Substitutions in a minibinder against an Actinomycetes YbjN domain-containing protein

A phenylalanine projecting from a helix is the most distinctive residue of the site on the target, a YbjN domain-containing protein from Actinomycetes. Charged residues flank it, and a sheet lies alongside. The binder is a 63-residue helical miniprotein. All structures and outcomes here are computed predictions, plausible but untested by experiment.

Target sequence: MSVPFAVPNDECTPYPLTFERLLSHVHEMGYELDVIAEGRAAGAVFDSVPFLISIDQSGRFLSIRAMWETGLDVPRSTRPLFAAADSWNREKYFPTVYSMPSEQGTSIVFADFVLDTAAGVSKDQLTQNVSAGVSTGISAIEYMKQAAEQTLGWTDPRAK

Starting binder sequence: MSELQEYKKEIYDKFYKKFVEDGEFTEEDRKEVEEIIKYLEENYSEIEVQGIIGYLKSILYMI

The two are predicted to dock like this:
Amino acid sequence: MSVPFAVPNDECTPYPLTFERLLSHVHEMGYELDVIAEGRAAGAVFDSVPFLISIDQSGRFLSIRAMWETGLDVPRSTRPLFAAADSWNREKYFPTVYSMPSEQGTSIVFADFVLDTAAGVSKDQLTQNVSAGVSTGISAIEYMKQAAEQTLGWTDPRAK
Amino acid sequence: MSELQEYKKEIYDKFYKKFVEDGEFTEEDRKEVEEIIKYLEENYSEIEVQGIIGYLKSILYMI
């Protein structure tokens, strides 16, 4: 007969993820999150890169998504951005990179990291996966910026 | 590697190969991409597949 599990007292034992647990844990890591949708999603900026951190209703899937508003015109930029994103996706397990049109007719680049916590997640696992999602998201956006510099003449408006 | 992760890699390799070899995506590709998106939406959670679906939609923008 199975017995309900208490919240573990150590860093290595997996237990269920909730949005409240996620917020509390990320705050303990030293990050400040802005709740956008109660129980579901929060925004943050890491190393000048905007992120959306979200969890589904069950708590099973955690998403850490980096975003980059390129300012590049969609018809001109879609093919080079696709090629760069695809080269990343073929070589890396995460994050998944793609571009989409904005309402303004410019390309937005996304880098999506997803963690399946069906078996629960320990405190150490959560720290490592949040850190990995953030660091690899930043790396993916930088990769895409470098590709845009090389193929589209993009210049970082902040680097002036 | 999960069954979904393997499927994602197959998709990325397939459409990269088409992009490199053909230089264009066609109406035949549109039908295939739309079928893959429908399958993913019917069999996986939205968060789980949002990335690969975004990738696939970017192909549709090029047709």

At the start, binder Phe19, Phe25, Tyr55, Ile59 and Met62 surround that phenylalanine, target Phe82. The binder's first helix follows the target from Arg79 to Tyr93, while its third also crosses the sheet. Each candidate is made from and compared with the incumbent, the best design so far.

Candidate 1. D13M is predicted to be beneficial. In the binder's first helix, Asp13 forms a salt bridge with target Arg90, whereas Met13 only grazes that arginine, so the contacts do not explain the gain. One possibility is that methionine costs less to remove from water than a carboxylate. D13M is carried forward.

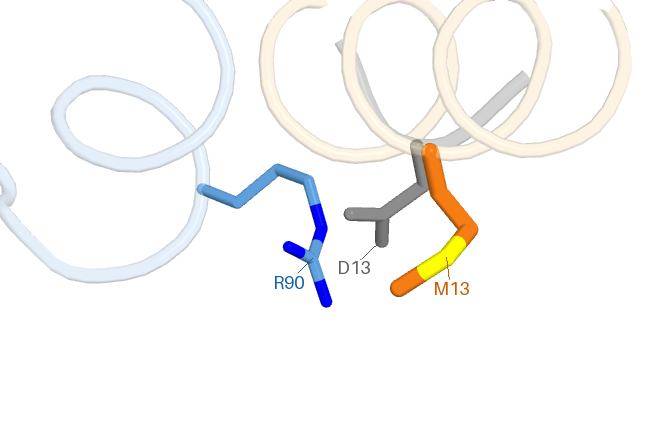
D13M beside target Arg90, with the old side chain gray, the new one orange and the target blue. These views use one predicted model apiece and draw its polar contacts as dashes; a bond that most other predictions lack is treated as absent in the text.

Candidate 2. With F19I, Y55A and M62K, predicted affinity falls sharply. All three original residues lie against target Phe82, and binder Tyr55 also hydrogen-bonds to target Asp86. The candidate cannot be placed reliably on the target. Removing two rings and adding a charge probably disrupts this hydrophobic cluster, though no single substitution can be blamed. The incumbent stays.

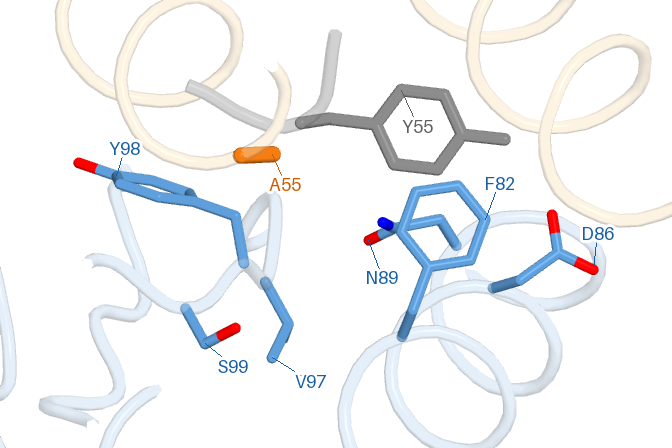
Y55A with target Phe82, Asp86, Asn89 and nearby strand residues.

Candidate 3. I47M is predicted to boost binding. Ile47, in the binder's third helix, meets target Asp56, Phe61 and Val114. Met47 keeps these partners and adds Ser54, Ile55, Leu62 and Ser63. An unbranched side chain may settle against this sheet more easily than branched isoleucine. I47M joins the incumbent.

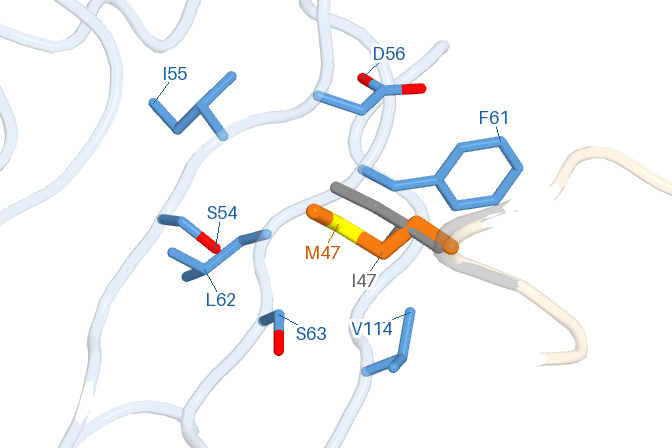
I47M among target Ser54 to Asp56, Phe61 to Ser63, and Val114.

Candidate 4. M13E, Y61L and M62L together leave predicted binding essentially unchanged. Met13 rests on target Arg90 in the incumbent, while Glu13 scarcely reaches it. Binder Leu61 keeps target Pro101 and adds Thr78, and Leu62 retains the methionine's partners. Elsewhere, binder Tyr16 gains contact with target Asp86, but binder Gln50 loses hydrogen bonds to target Ser63 and Arg65. Gains and losses may cancel, and the set is not kept.

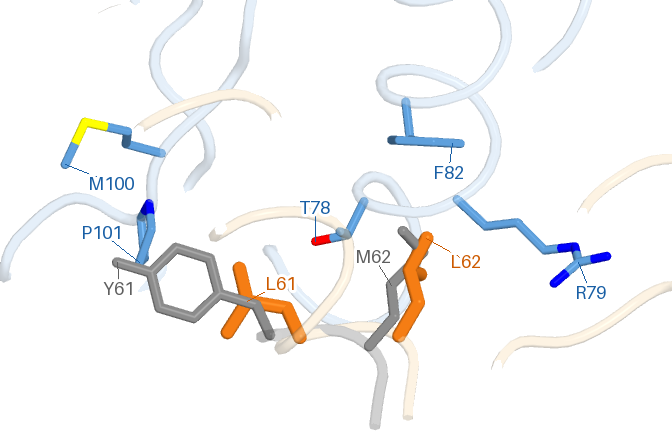
M62L and Y61L with target Thr78, Arg79, Phe82, Met100 and Pro101.

Candidate 5. K9R is predicted to be neutral. Binder Lys9 donates hydrogen bonds to the backbone of target Asn89, Arg90 and Lys92 and leans on Tyr93. Arg9 keeps only the bond to Arg90. Either positive side chain may suit the exposed carbonyls where this target helix ends. Lys9 remains.

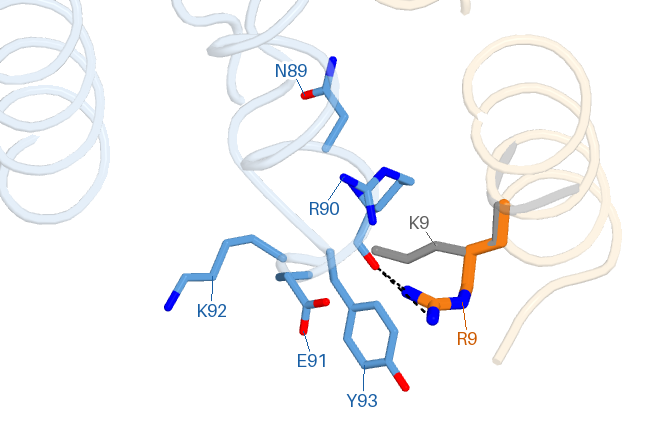
K9R beside target Asn89 to Tyr93.

Candidate 6. The combination of F19M, E48W and Y55L is predicted to be strongly deleterious. In the incumbent, Phe19 and Tyr55 flank target Phe82, and Glu48 lies on target Phe61. No dependable arrangement of the new complex emerges. As in candidate 2, loss of the two rings is a plausible cause, but the bulky tryptophan could also contribute. None is retained.

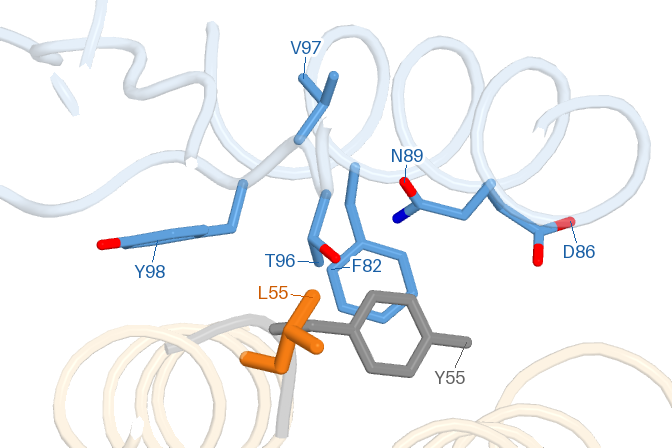
Y55L with target Phe82, Asp86, Asn89 and Thr96 to Tyr98.

Candidate 7. Y12L has little effect on predicted affinity. Binder Tyr12 touches target Asn89 and Arg90, and leucine keeps only Asn89. Binder Met13 also loses Arg90, while binder Lys8 gains a hydrogen bond to the backbone of target Tyr93. The ring appears dispensable, but the incumbent stands.

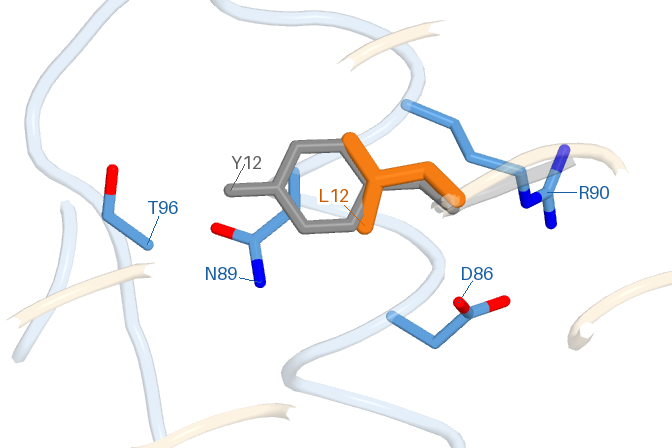
Y12L with target Asp86, Asn89, Arg90 and Thr96.

Candidate 8. A binder carrying E24S, M47Q and I59V is predicted to bind far more weakly. Its loop residue 24 stays marginal to target Arg79, and Val59 still meets target Phe82. Gln47 retains only target Asp56 and Phe61, and binder Lys8 and Gln50 lose hydrogen bonds to target Thr96 and Arg65, respectively. A polar amide on the sheet or thinner packing at Phe82 could be responsible. All three are dropped.

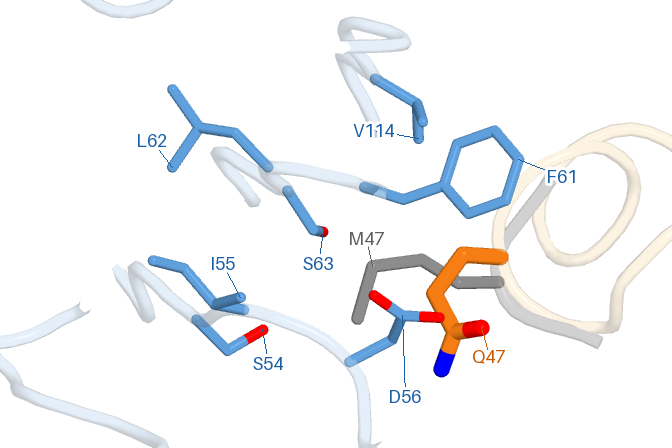
M47Q among target Ser54 to Asp56, Phe61 to Ser63, and Val114.

Candidate 9. G54K greatly reduces predicted binding. Binder Gly54 lightly touches target Tyr98 and Ser99. Lysine lies against Tyr98, but binder Met47 loses target Ser54, and the hydrogen bonds from binder Lys8 and Gln50 to target Thr96 and Ser63 disappear. The added side chain probably pushes the third helix off the sheet. Gly54 stays.

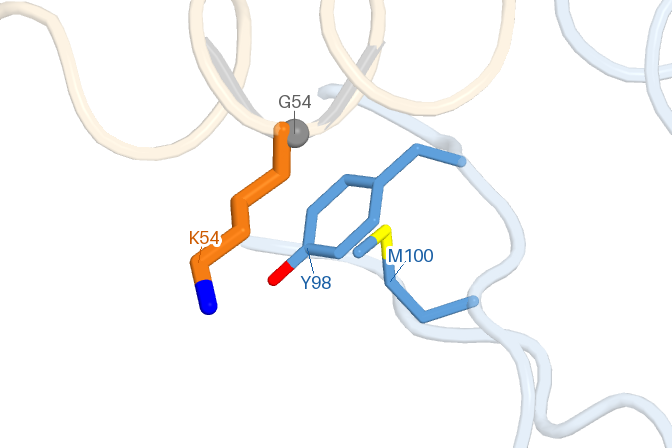
G54K with target Tyr98 and Met100.

Candidate 10. M1N, M13Q and G54F are predicted to diminish binding severely. Binder residue 1 loses target Tyr93, while Gln13 maintains contact with target Arg90. Phe54 meets target Tyr98 and Met100, yet the same contacts vanish elsewhere as with G54K. That resemblance suggests bulk at position 54 is the problem, although the other substitutions may contribute. The incumbent is kept.

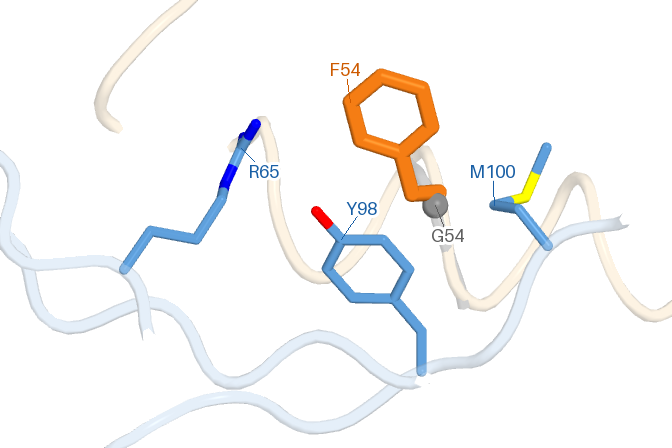
G54F with target Arg65, Tyr98 and Met100.

Candidate 11. After Y12F, predicted binding is about the same. Without its hydroxyl, the binder's ring still touches target Asn89 and exchanges Arg90 for Thr96. Together with Y12L, this suggests that several hydrophobic side chains serve here. The substitution is not adopted.

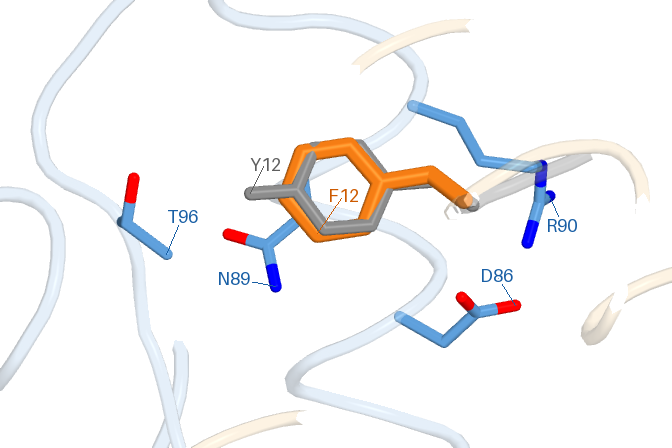
Y12F with target Asp86, Asn89, Arg90 and Thr96.

Candidate 12. M47A is predicted to be neutral. Alanine keeps only target Asp56 and Phe61, and binder Lys8 and Gln50 lose their hydrogen bonds to the sheet. These losses resemble those of candidate 8, so they alone seem insufficient to explain its decline. Methionine's advantage over isoleucine may likewise reflect the absence of branching more than extra reach. Met47 remains.

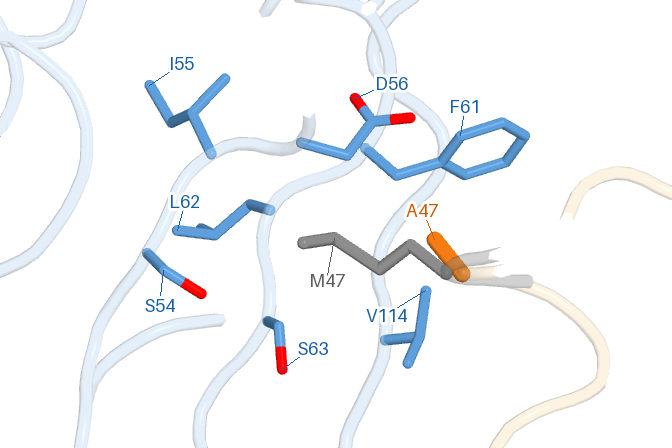
M47A among target Ser54 to Asp56, Phe61 to Ser63, and Val114.

Candidate 13. With I52L, predicted affinity holds steady. Both isomers only brush target Thr96, and the loss of binder Lys8's hydrogen bond to that threonine has no apparent cost. The incumbent keeps Ile52.

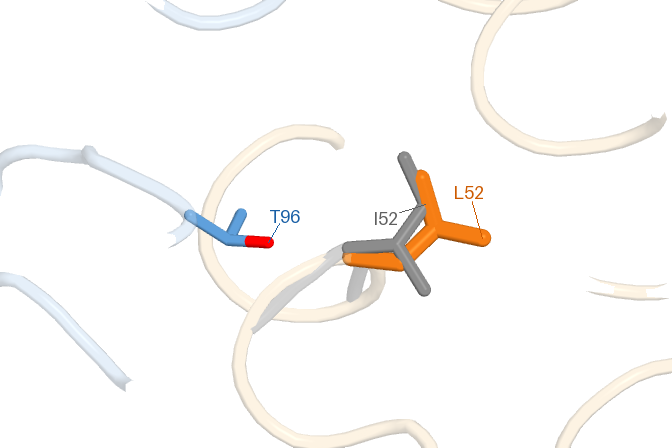
I52L beside target Thr96.

Candidate 14. S58N is predicted to be deleterious. Binder Ser58 makes only glancing contact with target Thr78, Phe82 and Ser99. Asparagine hydrogen-bonds to Thr78 and Ser99, but binder Tyr12 and Met13 both lose target Arg90. Accommodating the larger residue may shift the binder, and the new bonds may not repay the cost of burying an amide. Ser58 is retained.

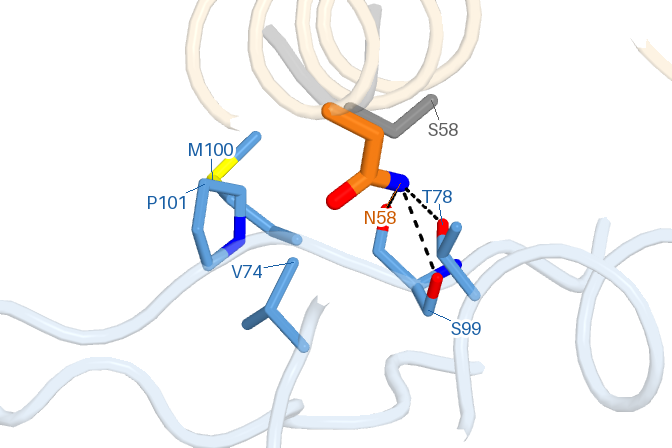
S58N, with the old binder overlaid on the new pose, near target Val74, Thr78 and Ser99 to Pro101.

Candidate 15. When K9R, Y12L and M62L are combined, predicted affinity rises. Binder Arg9 now reproduces the lysine's backbone hydrogen bonds and its contact with target Tyr93. Leu12 keeps target Asn89, and Leu62 keeps target Thr78, Arg79 and Phe82. Binder Tyr16 gains target Asp86, while binder Gln50 loses target Arg65. Each substitution appears earlier in a neutral candidate, so they may cooperate, but none can be credited individually. All three are carried forward.

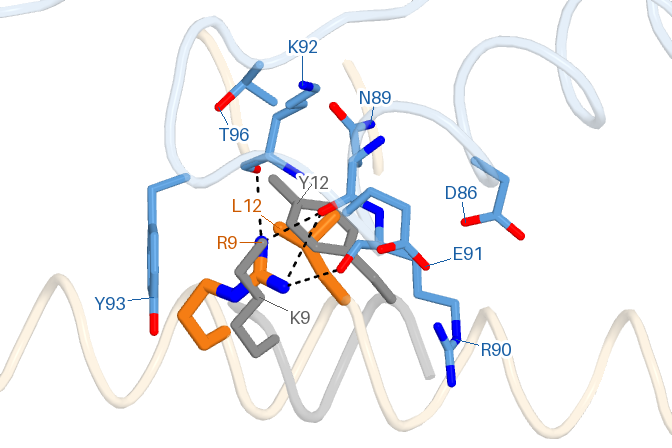
K9R and Y12L with target Asp86, Asn89 to Tyr93, and Thr96.

Candidate 16. G51L lowers predicted affinity. Binder Gly51 just reaches target Thr96, Tyr98 and Asp112. Leucine presses on Thr96, Asp112 and Val114, while neighbouring binder Gln50 loses its hydrogen bond to target Ser63. As at position 54, a large side chain probably hinders close approach to the sheet. Gly51 stays.

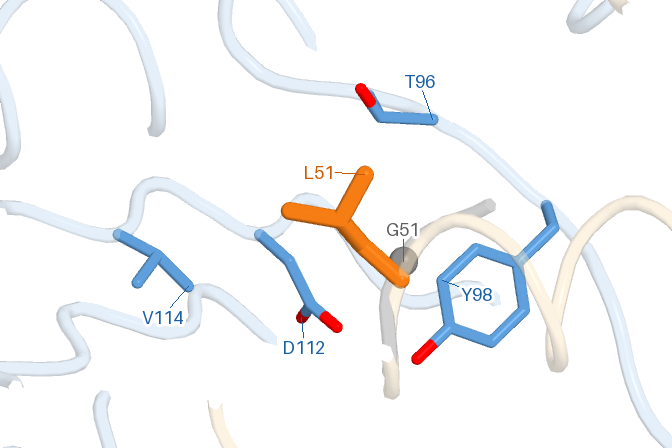
G51L with target Thr96, Tyr98, Asp112 and Val114.

Candidate 17. With Y55I, I59K and L62Y, predicted binding is greatly reduced. Binder Ile55 touches target Thr96 in place of Phe82 and Asp86, Lys59 brings a charge near Phe82, and Tyr62 loses that ring. Binder Arg9 also loses its hydrogen bonds to the target backbone. Damage to the hydrophobic cluster may thus spread along the interface, though the individual effects cannot be separated. The set is discarded.

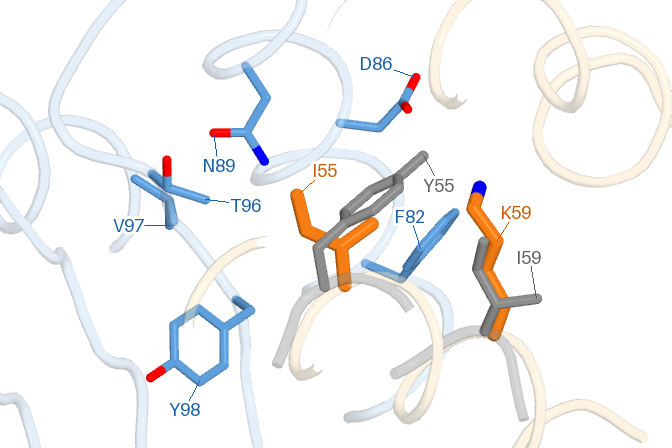
Y55I and I59K with target Phe82, Asp86, Asn89 and Thr96 to Tyr98.

Candidate 18. D22E is predicted to be neutral. At the end of the binder's first helix, neither acidic residue makes lasting contact with the target, which is consistent with the lack of effect. The incumbent stands.

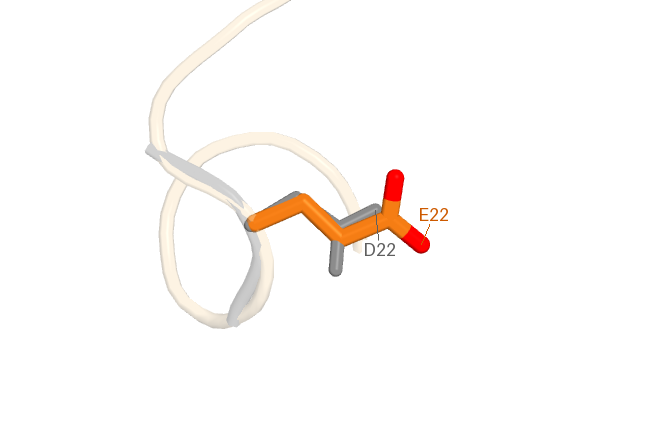
D22E, with no target residue near enough to be drawn.

The best design overall is candidate 15, which carries K9R, Y12L, D13M, I47M and M62L and is predicted to bind much more tightly than the starting binder.

Final binder sequence: MSELQEYKREILMKFYKKFVEDGEFTEEDRKEVEEIIKYLEENYSEMEVQGIIGYLKSILYLI

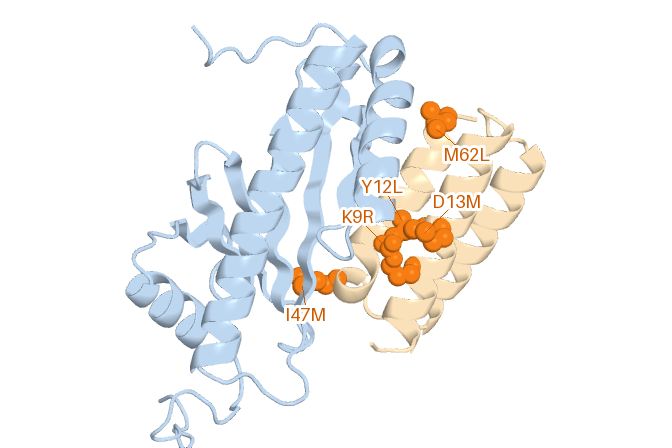
The final complex, with the target pale blue, the binder pale orange and the substituted side chains as orange spheres.

The predictions favor a hydrophobic enclosure for target Phe82, built from binder Phe19, Phe25, Tyr55, Ile59 and leucine or methionine at 62, with Tyr55 also hydrogen-bonding to target Asp86. Every candidate replacing Tyr55 is predicted to bind far more weakly, although each carries other substitutions too. Along the binder's first helix, the favored pattern is arginine or lysine at 9 for the target's backbone carbonyls, leucine or an aromatic residue at 12, and methionine over aspartate at 13.

Against the target's sheet, the predictions favor glycine at binder positions 51 and 54, serine over asparagine at 58, and methionine at 47, where alanine does about as well. They argue against bulk where the third helix approaches the sheet, even when it adds contacts, and, less directly, against lost rings or new charges around target Phe82.